How can a nanobody grip a surface that mixes oily side chains, acidic groups and exposed loop backbone? Nonpolar groups gain from burial, while polar ones need new partners when they give up water. This is the problem posed by a site on a bacterial thioredoxin-like fold domain-containing protein.

Target sequence: MVKVEVFSSPGCGKCAQAKNMLKTIVEEMGQGRITWRDVNILEEMDYAVELGVMSSPAIAIDGKLAFSSLPSPDKLRTELGKRLV

Starting nanobody: EVQLVESGGRLVRTGGSLRLSCAASGFTSSTNGFGWFRQAPGKEREVVAAIDGSGSKIWHADFVKGRFTISRDNAKNTVYLQMNSLKPEDTAVYYCAALLVDDDGYGKWYWGQGTQVTVSS

Predicted complex (target, then binder):
Amino acid sequence: MVKVEVFSSPGCGKCAQAKNMLKTIVEEMGQGRITWRDVNILEEMDYAVELGVMSSPAIAIDGKLAFSSLPSPDKLRTELGKRLV
Amino acid sequence: EVQLVESGGRLVRTGGSLRLSCAASGFTSSTNGFGWFRQAPGKEREVVAAIDGSGSKIWHADFVKGRFTISRDNAKNTVYLQMNSLKPEDTAVYYCAALLVDDDGYGKWYWGQGTQVTVSS
Repeated sequence: MVKVEVFSSPGCGKCAQAKNMLKTIVEEMGQGRITWRDVNILEEMDYAVELGVMSSPAIAIDGKLAFSSLPSPDKLRTELGKRLV
Repeated sequence: EVQLVESGGRLVRTGGSLRLSCAASGFTSSTNGFGWFRQAPGKEREVVAAIDGSGSKIWHADFVKGRFTISRDNAKNTVYLQMNSLKPEDTAVYYCAALLVDDDGYGKWYWGQGTQVTVSS
């Protein structure tokens, strides 16, 4: 089970569509093998700091920071493909 | 605009103690937390401790294991790092930092200028 965590704030209106698109990709690619969790950096700042999240939005995969900003769909697919082999 | 001014760094002997202070200004409702970072010679900057805006959530790096304590005084808008049982490995420039989230929801850490801490054998 691959864990995808997206770090963001509740007021990230401009990134909401991009997050939803990326979530859809994760759900389609994962076929039940990937979990998606939205992490509110305002409520879980300690966890964000532990992972080295220095900016948001950001993505961690399996508890490690993978993208320091939201990636393109193609970049996300590539990175997830490495874990689903 | 956010202003962070560190003070208190100096030379101390192994086993000594220091208290670093950070005077913080220019951030109110958009400020969501504070931290202390350090950068030793030849190493990357690393997070030492963090505390959220309310003071209820506190994090310390494993390598300072109860030796360092972050705290804040909201009335004075000041953040502290109490450093005990100092070791030569703690020698670094220490930076106060603030996590700010803008109106668009983008979050970023802002750093001060740093204060030098040197621990002699």

The mutants below form a ranked series, each built on and compared with the running best. That is initially the starting nanobody, which has no reliable modelled position on the target. All structures are computed, and each mutation's effect is inferred from the predicted interface rather than measured. Residues are numbered sequentially along each chain, without an antibody numbering scheme.

## G105V

What does a branched side chain do in place of a CDR3 glycine? G105V ranks worse and is dropped. Neither version docks convincingly, so contacts cannot explain the difference.

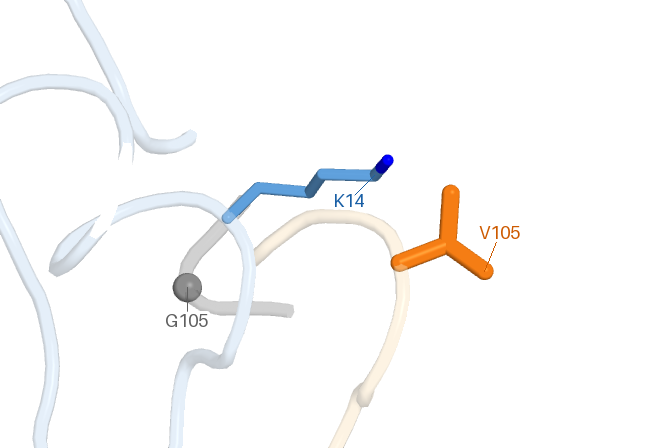
G105V near target Lys14, with the old binder overlaid on the new pose, the old side chain gray, the new one orange and the target residue blue. Here and below, any dashes link polar atoms that lie close in one sampled model; the text goes by what most predictions agree on, which may be fewer bonds.

## G107D

And if another CDR3 glycine becomes an acid? G107D is predicted to be neutral. Binder Asp107 hydrogen-bonds to target Ser9, rests against Cys12 and pairs backbones with Ser56. These plausible contacts bring no better ranking, so the starting design stays.

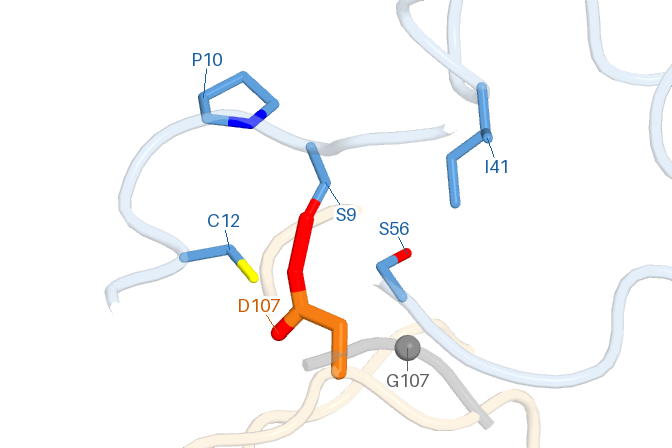
G107D among target Ser9, Pro10, Cys12, Ile41 and Ser56.

## L99K/Y106N

How does a more polar CDR3 fare? L99K/Y106N underperforms in silico and is set aside. Losing leucine and tyrosine may remove useful packing surface, but without a dependable pose this is conjecture, and neither mutation can be singled out.

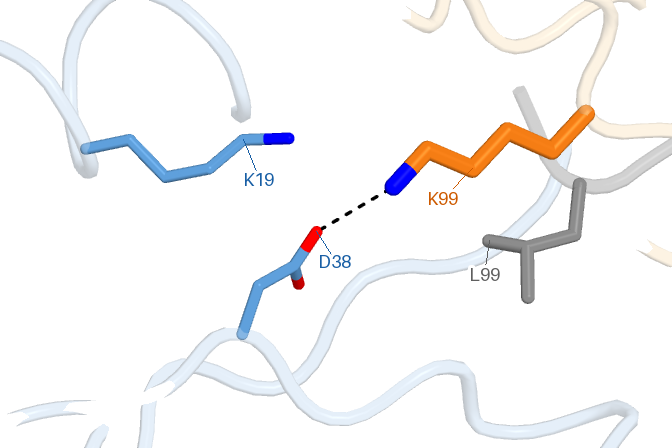
L99K near target Lys19 and Asp38, with the old binder overlaid on the new pose.

## A50K/D104T

What if CDR2 gains a positive charge while CDR3 loses a negative one? With A50K/D104T, predicted binding is essentially unchanged. Binder Lys50 hydrogen-bonds to the backbone of target Glu43 and lies against Met45, while binder Thr104 only grazes target Cys12 and Lys14. Neither mutation is kept.

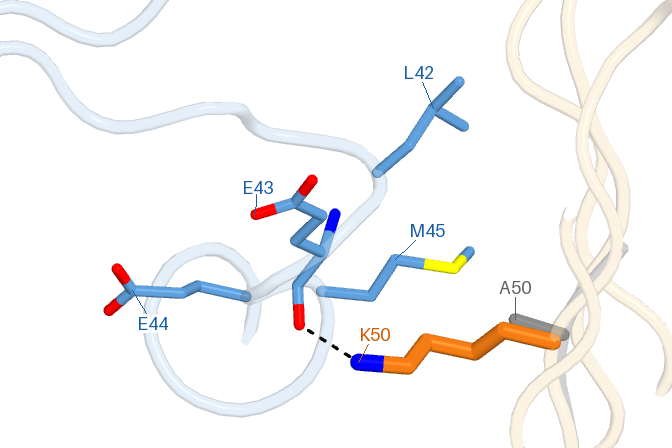
A50K beside target Leu42, Glu43, Glu44 and Met45, with the old binder superposed.

## F34M/S56N

What comes of a flexible methionine in CDR1 and an amide in CDR2? F34M/S56N ranks far better and becomes the running best. The nanobody now has a credible pose, yet its Met34 merely brushes target Met45, and its Asn56 makes no lasting contact. An indirect effect on loop shape is possible, though either mutation could be responsible.

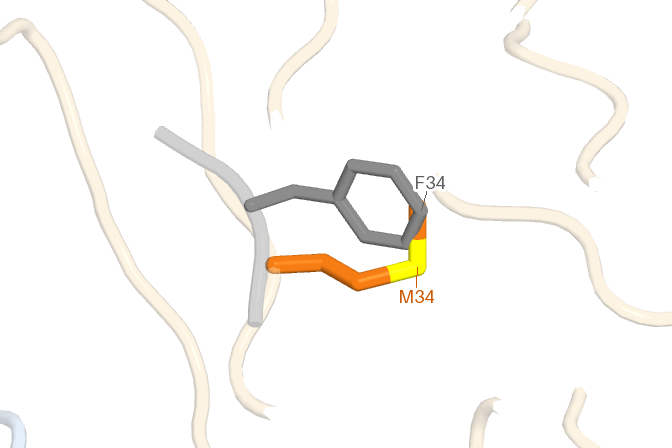
F34M, with no target residue close enough to be drawn.

## G107A

Does a single methyl group in CDR3 matter? G107A is predicted to be beneficial and is carried forward. Glycine and alanine make the same hydrogen bonds from their backbone to target Ser56. Nearby, binder Tyr106 gains packing against target Cys15, while binder Asp104 leaves target Lys14. Alanine permits fewer backbone shapes than glycine, so it may steady the loop without the bulk and charge of aspartate.

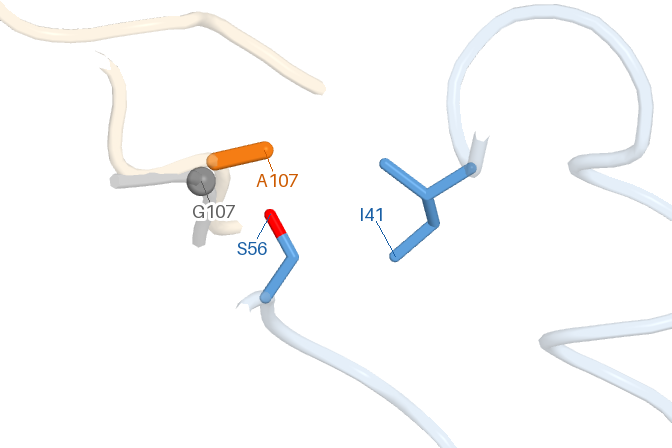
G107A with target Ile41 and Ser56.

## S29F/K57I

What happens when polar residues in CDR1 and CDR2 turn hydrophobic? S29F/K57I outperforms the running best in silico, and both mutations stay. Binder position 29 has no stable target contact before or after. Binder Lys57 hydrogen-bonds to the backbone of target Glu43 and leans on Asp46, whereas its replacement, Ile57, simply packs against Glu43.

The pose also shifts. Binder Val47 moves from target Val49 to Met45, and binder Trp59 exchanges its contacts with target Glu50 for packing on Met45 and a hydrogen bond to Asp46. Better burial of the methionine may explain the gain, but the mutations' separate contributions are unknown.

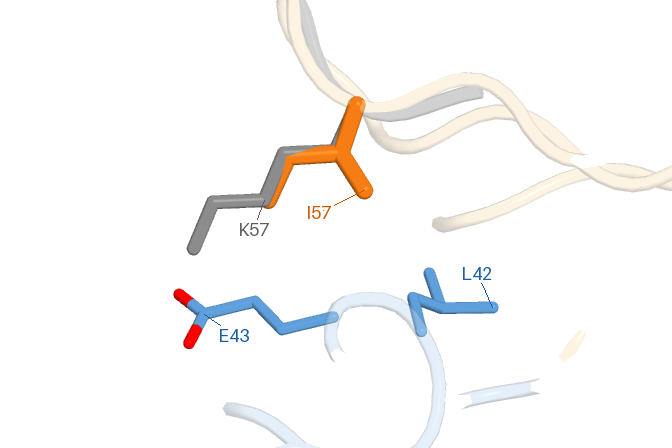
K57I beside target Leu42 and Glu43, with the old binder laid onto the new pose.

## W59F/G105M

How does the interface respond to a smaller CDR2 ring and a longer CDR3 side chain? W59F/G105M greatly reduces predicted binding and is discarded. Binder Phe59 lacks the indole NH that bonds to target Asp46, and it slides from Met45 toward Glu50. Binder Met105 gives up glycine's backbone bonds to target Gly13 and Lys14, meeting Ser9, Gly11 and Cys12 instead. With both regions disturbed and the pose shifted, the cost cannot be apportioned.

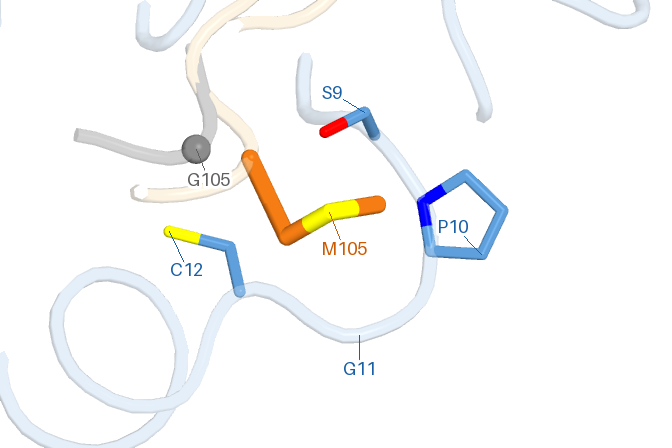
G105M near target Ser9, Pro10, Gly11 and Cys12, with the old binder superposed.

## I57Y

What does an aromatic ring do at binder position 57? I57Y ranks better and becomes the running best. Like isoleucine, tyrosine lies against target Glu43, and binder Asp52 now reaches target Leu42. The broad ring may cover the glutamate's nonpolar stem more fully and help seat CDR2 on the helix.

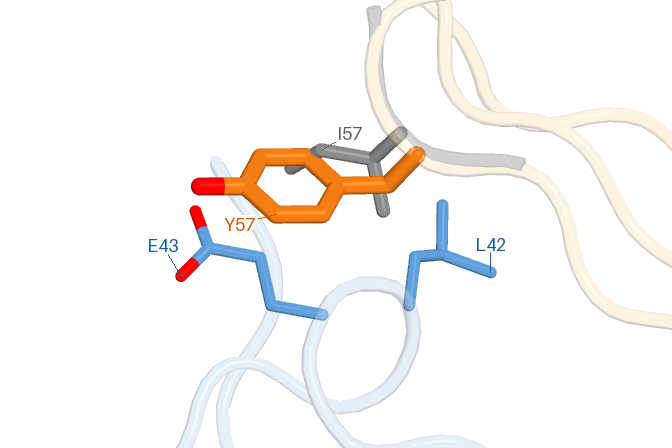
I57Y beside target Leu42 and Glu43.

## V101L/Y106F

How much do two conservative CDR3 mutations change? V101L/Y106F is predicted to be strongly deleterious and is not kept. Binder Leu101 loses valine's packing on target Cys12 and scarcely reaches Ser9. Binder Phe106 retains target Lys14 and Pro57 but loses Ser69 and Leu70. Hydrogen bonds from binder Gly105 to target Gly13 and from binder Trp59 to target Asp46 also disappear. The loop seems to need an exact fit, whether the trouble is the added carbon, the missing hydroxyl or both.

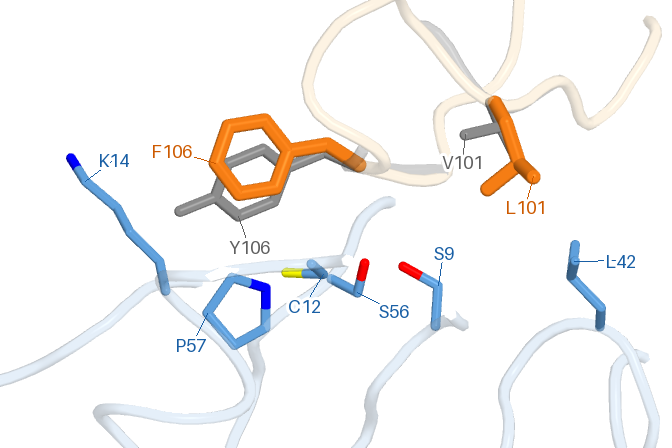
V101L/Y106F among target Ser9, Cys12, Lys14, Leu42, Ser56 and Pro57, with the old binder overlaid.

## W59M

What if a flexible chain replaces the CDR2 tryptophan? W59M underperforms in silico, so tryptophan stays. Binder Met59 still touches target Met45, Asp46 and Val49, but cannot donate the hydrogen bond to Asp46. Binder Val47 and Ala50 also lose their hold on target Met45. This suggests that the indole's shape and NH offer more than hydrophobicity alone.

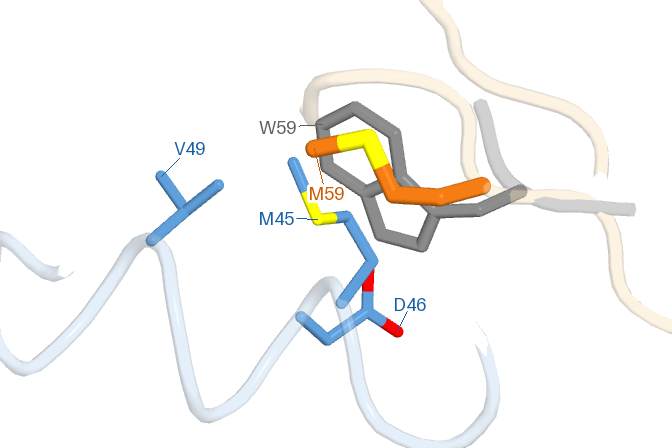
W59M against target Met45, Asp46 and Val49.

## Y57S/A107D

What follows from trimming a CDR2 side chain and adding a charge to CDR3? Y57S/A107D ranks far worse, leaving the running best in place. Binder Ser57 hardly reaches target Glu43. Binder Asp107 keeps the backbone pairing with target Ser56, adds a hydrogen bond to Ser9 and presses against Ser9, Gly11 and Cys12. Meanwhile, binder Trp59 loses its bond to target Asp46. Partly burying a carboxylate may cost more than these contacts repay, although aspartate here is neutral in the starting design and the lost tyrosine may matter too.

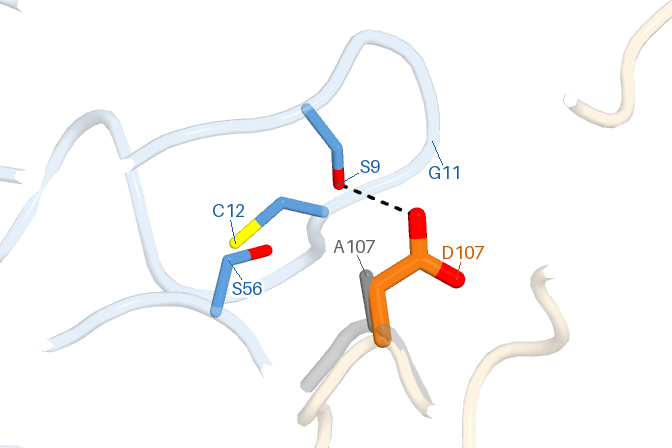
A107D among target Ser9, Gly11, Cys12 and Ser56.

## Y106N/W109Y

What is the effect of shrinking two CDR3 aromatics? Predicted binding is sharply reduced by Y106N/W109Y, and the pair is dropped. In the running best, binder Tyr106 nestles among target Lys14, Pro57, Ser69 and Leu70, and binder Trp109 covers target Leu42 and Met54. The mutant cannot be placed reliably at all, suggesting that one or both residues anchor the loop.

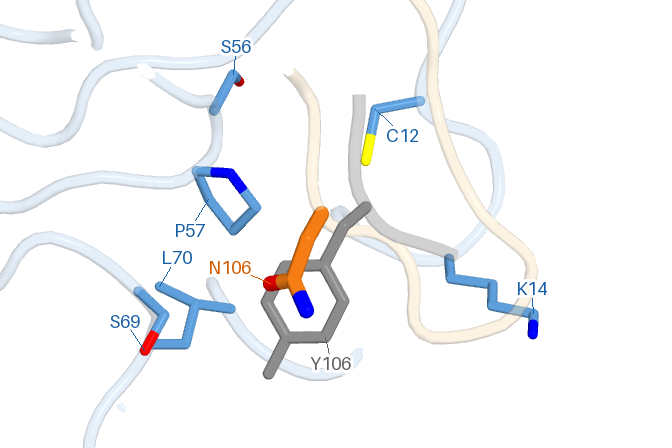
Y106N with target Cys12, Lys14, Ser56, Pro57, Ser69 and Leu70.

## Y57S/V101T

How do small hydroxyl side chains fare at binder positions 57 and 101? Y57S/V101T ranks worse and is left behind. Binder Ser57 only skims target Leu42 and Glu43, while binder Thr101 trades packing on target Cys12 for a hydrogen bond to the Gly11 backbone. The new bond apparently does not offset the packing lost across the two positions.

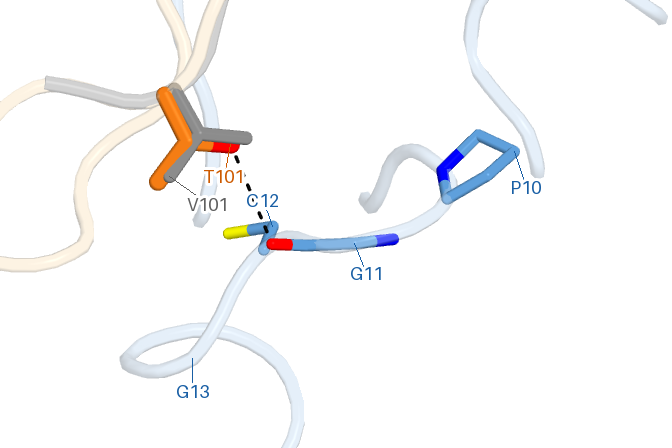
V101T beside target Pro10, Gly11, Cys12 and Gly13.

## G105E

What does an acidic residue do near target Lys14? G105E is predicted to be deleterious, so glycine remains. Binder Glu105 preserves the backbone bonds to target Gly13 and Lys14 and adds packing on Gly13, but forms no salt bridge. The contacts do not explain the decline. Since valine and methionine here also appear in poorer mutants, the loop may need a backbone shape that glycine adopts most easily.

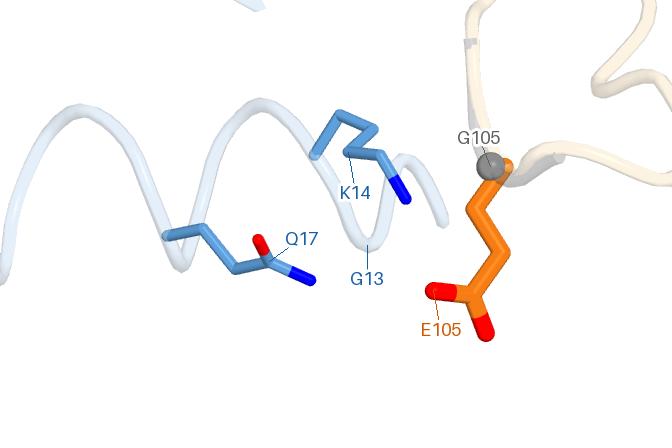
G105E near target Gly13, Lys14 and Gln17.

## D52S

What about removing a CDR2 negative charge beside the target's acidic helix? D52S underperforms by a wide margin in silico and is rejected. Binder Asp52 packs against target Leu42, whereas serine makes only glancing contact with target Met45. The pose shifts, and binder Val47, Ala50 and Trp59 all lose their packing on that methionine. The aspartate may therefore hold CDR2 in position, a role that counting charges would miss.

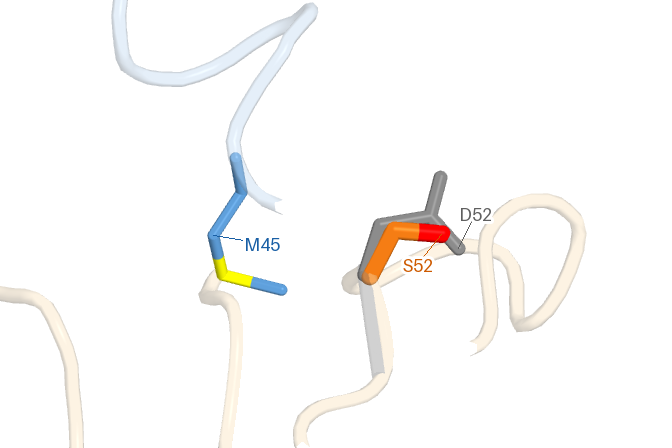
D52S near target Met45, with the old binder laid onto the new pose.

## L99F

How does a larger hydrophobic residue fare at the base of CDR3? L99F leaves predicted binding about the same, and leucine is retained. Binder Leu99 contacts target Leu42, while phenylalanine reaches target Ser9, Ile41 and Ser55 instead. One patch of packing seems to compensate for the other.

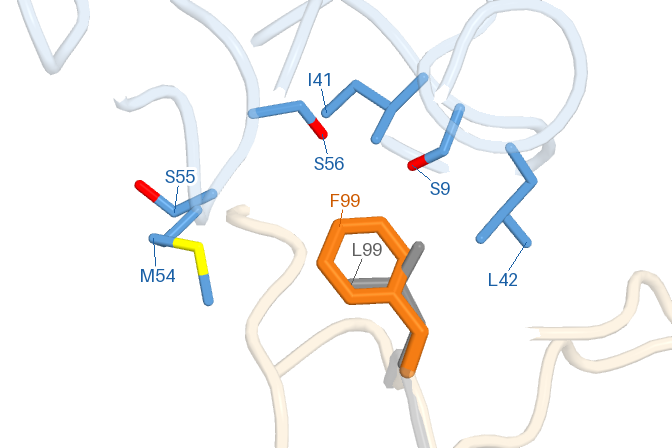
L99F among target Ser9, Ile41, Leu42, Met54, Ser55 and Ser56.

## The resulting nanobody

The best design overall carries S29F/F34M/S56N/K57Y/G107A. It ranks far better than the start, and its interface is predicted with confidence.

Final sequence: EVQLVESGGRLVRTGGSLRLSCAASGFTFSTNGMGWFRQAPGKEREVVAAIDGSGNYIWHADFVKGRFTISRDNAKNTVYLQMNSLKPEDTAVYYCAALLVDDDGYAKWYWGQGTQVTVSS

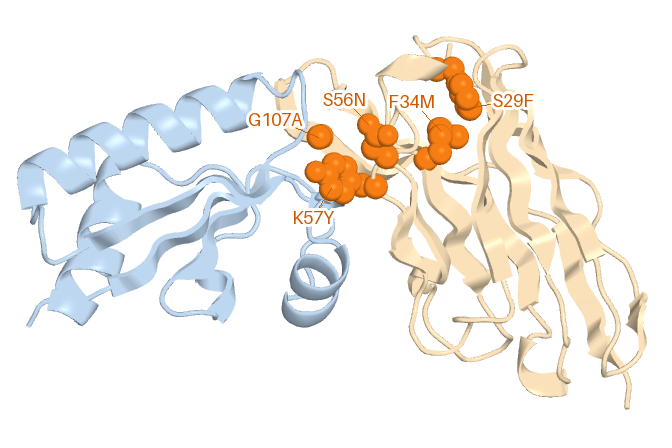
The final complex, with the target pale blue, the binder pale orange and the side chains that differ from the start as orange spheres.

## What this target wants

Along the target's helix from Leu42 to Val49, the predictions favor broad packing with a well-placed hydrogen bond donor. Binder Trp59 supplies both, bonding to target Asp46 and joining binder Val47 and Ala50 around target Met45. Binder Tyr57 suits target Glu43, and binder Asp52 is much preferred to serine beside target Leu42. The binder's hydrophobic Leu99, Trp109 and framework Phe37 together cover target Leu42 and Met54, and binder position 99 also accepts phenylalanine.

At the target's loops, the predictions favor backbone pairing through small residues: binder Gly105 with target Gly13 and Lys14, and binder Ala107 with target Ser56. Between them, binder Tyr106 reaches target Pro57, Ser69 and Leu70, while binder Val101 covers target Cys12.

The rankings argue against a side chain at binder position 105, serine at 52 and giving up the indole at 59. With less certainty, because the mutations come in pairs, they also discourage shrinking the aromatics at 57, 106 and 109, altering Val101 or replacing Ala107 with an acid. An extra hydrogen bond is, by itself, no sign of better predicted binding.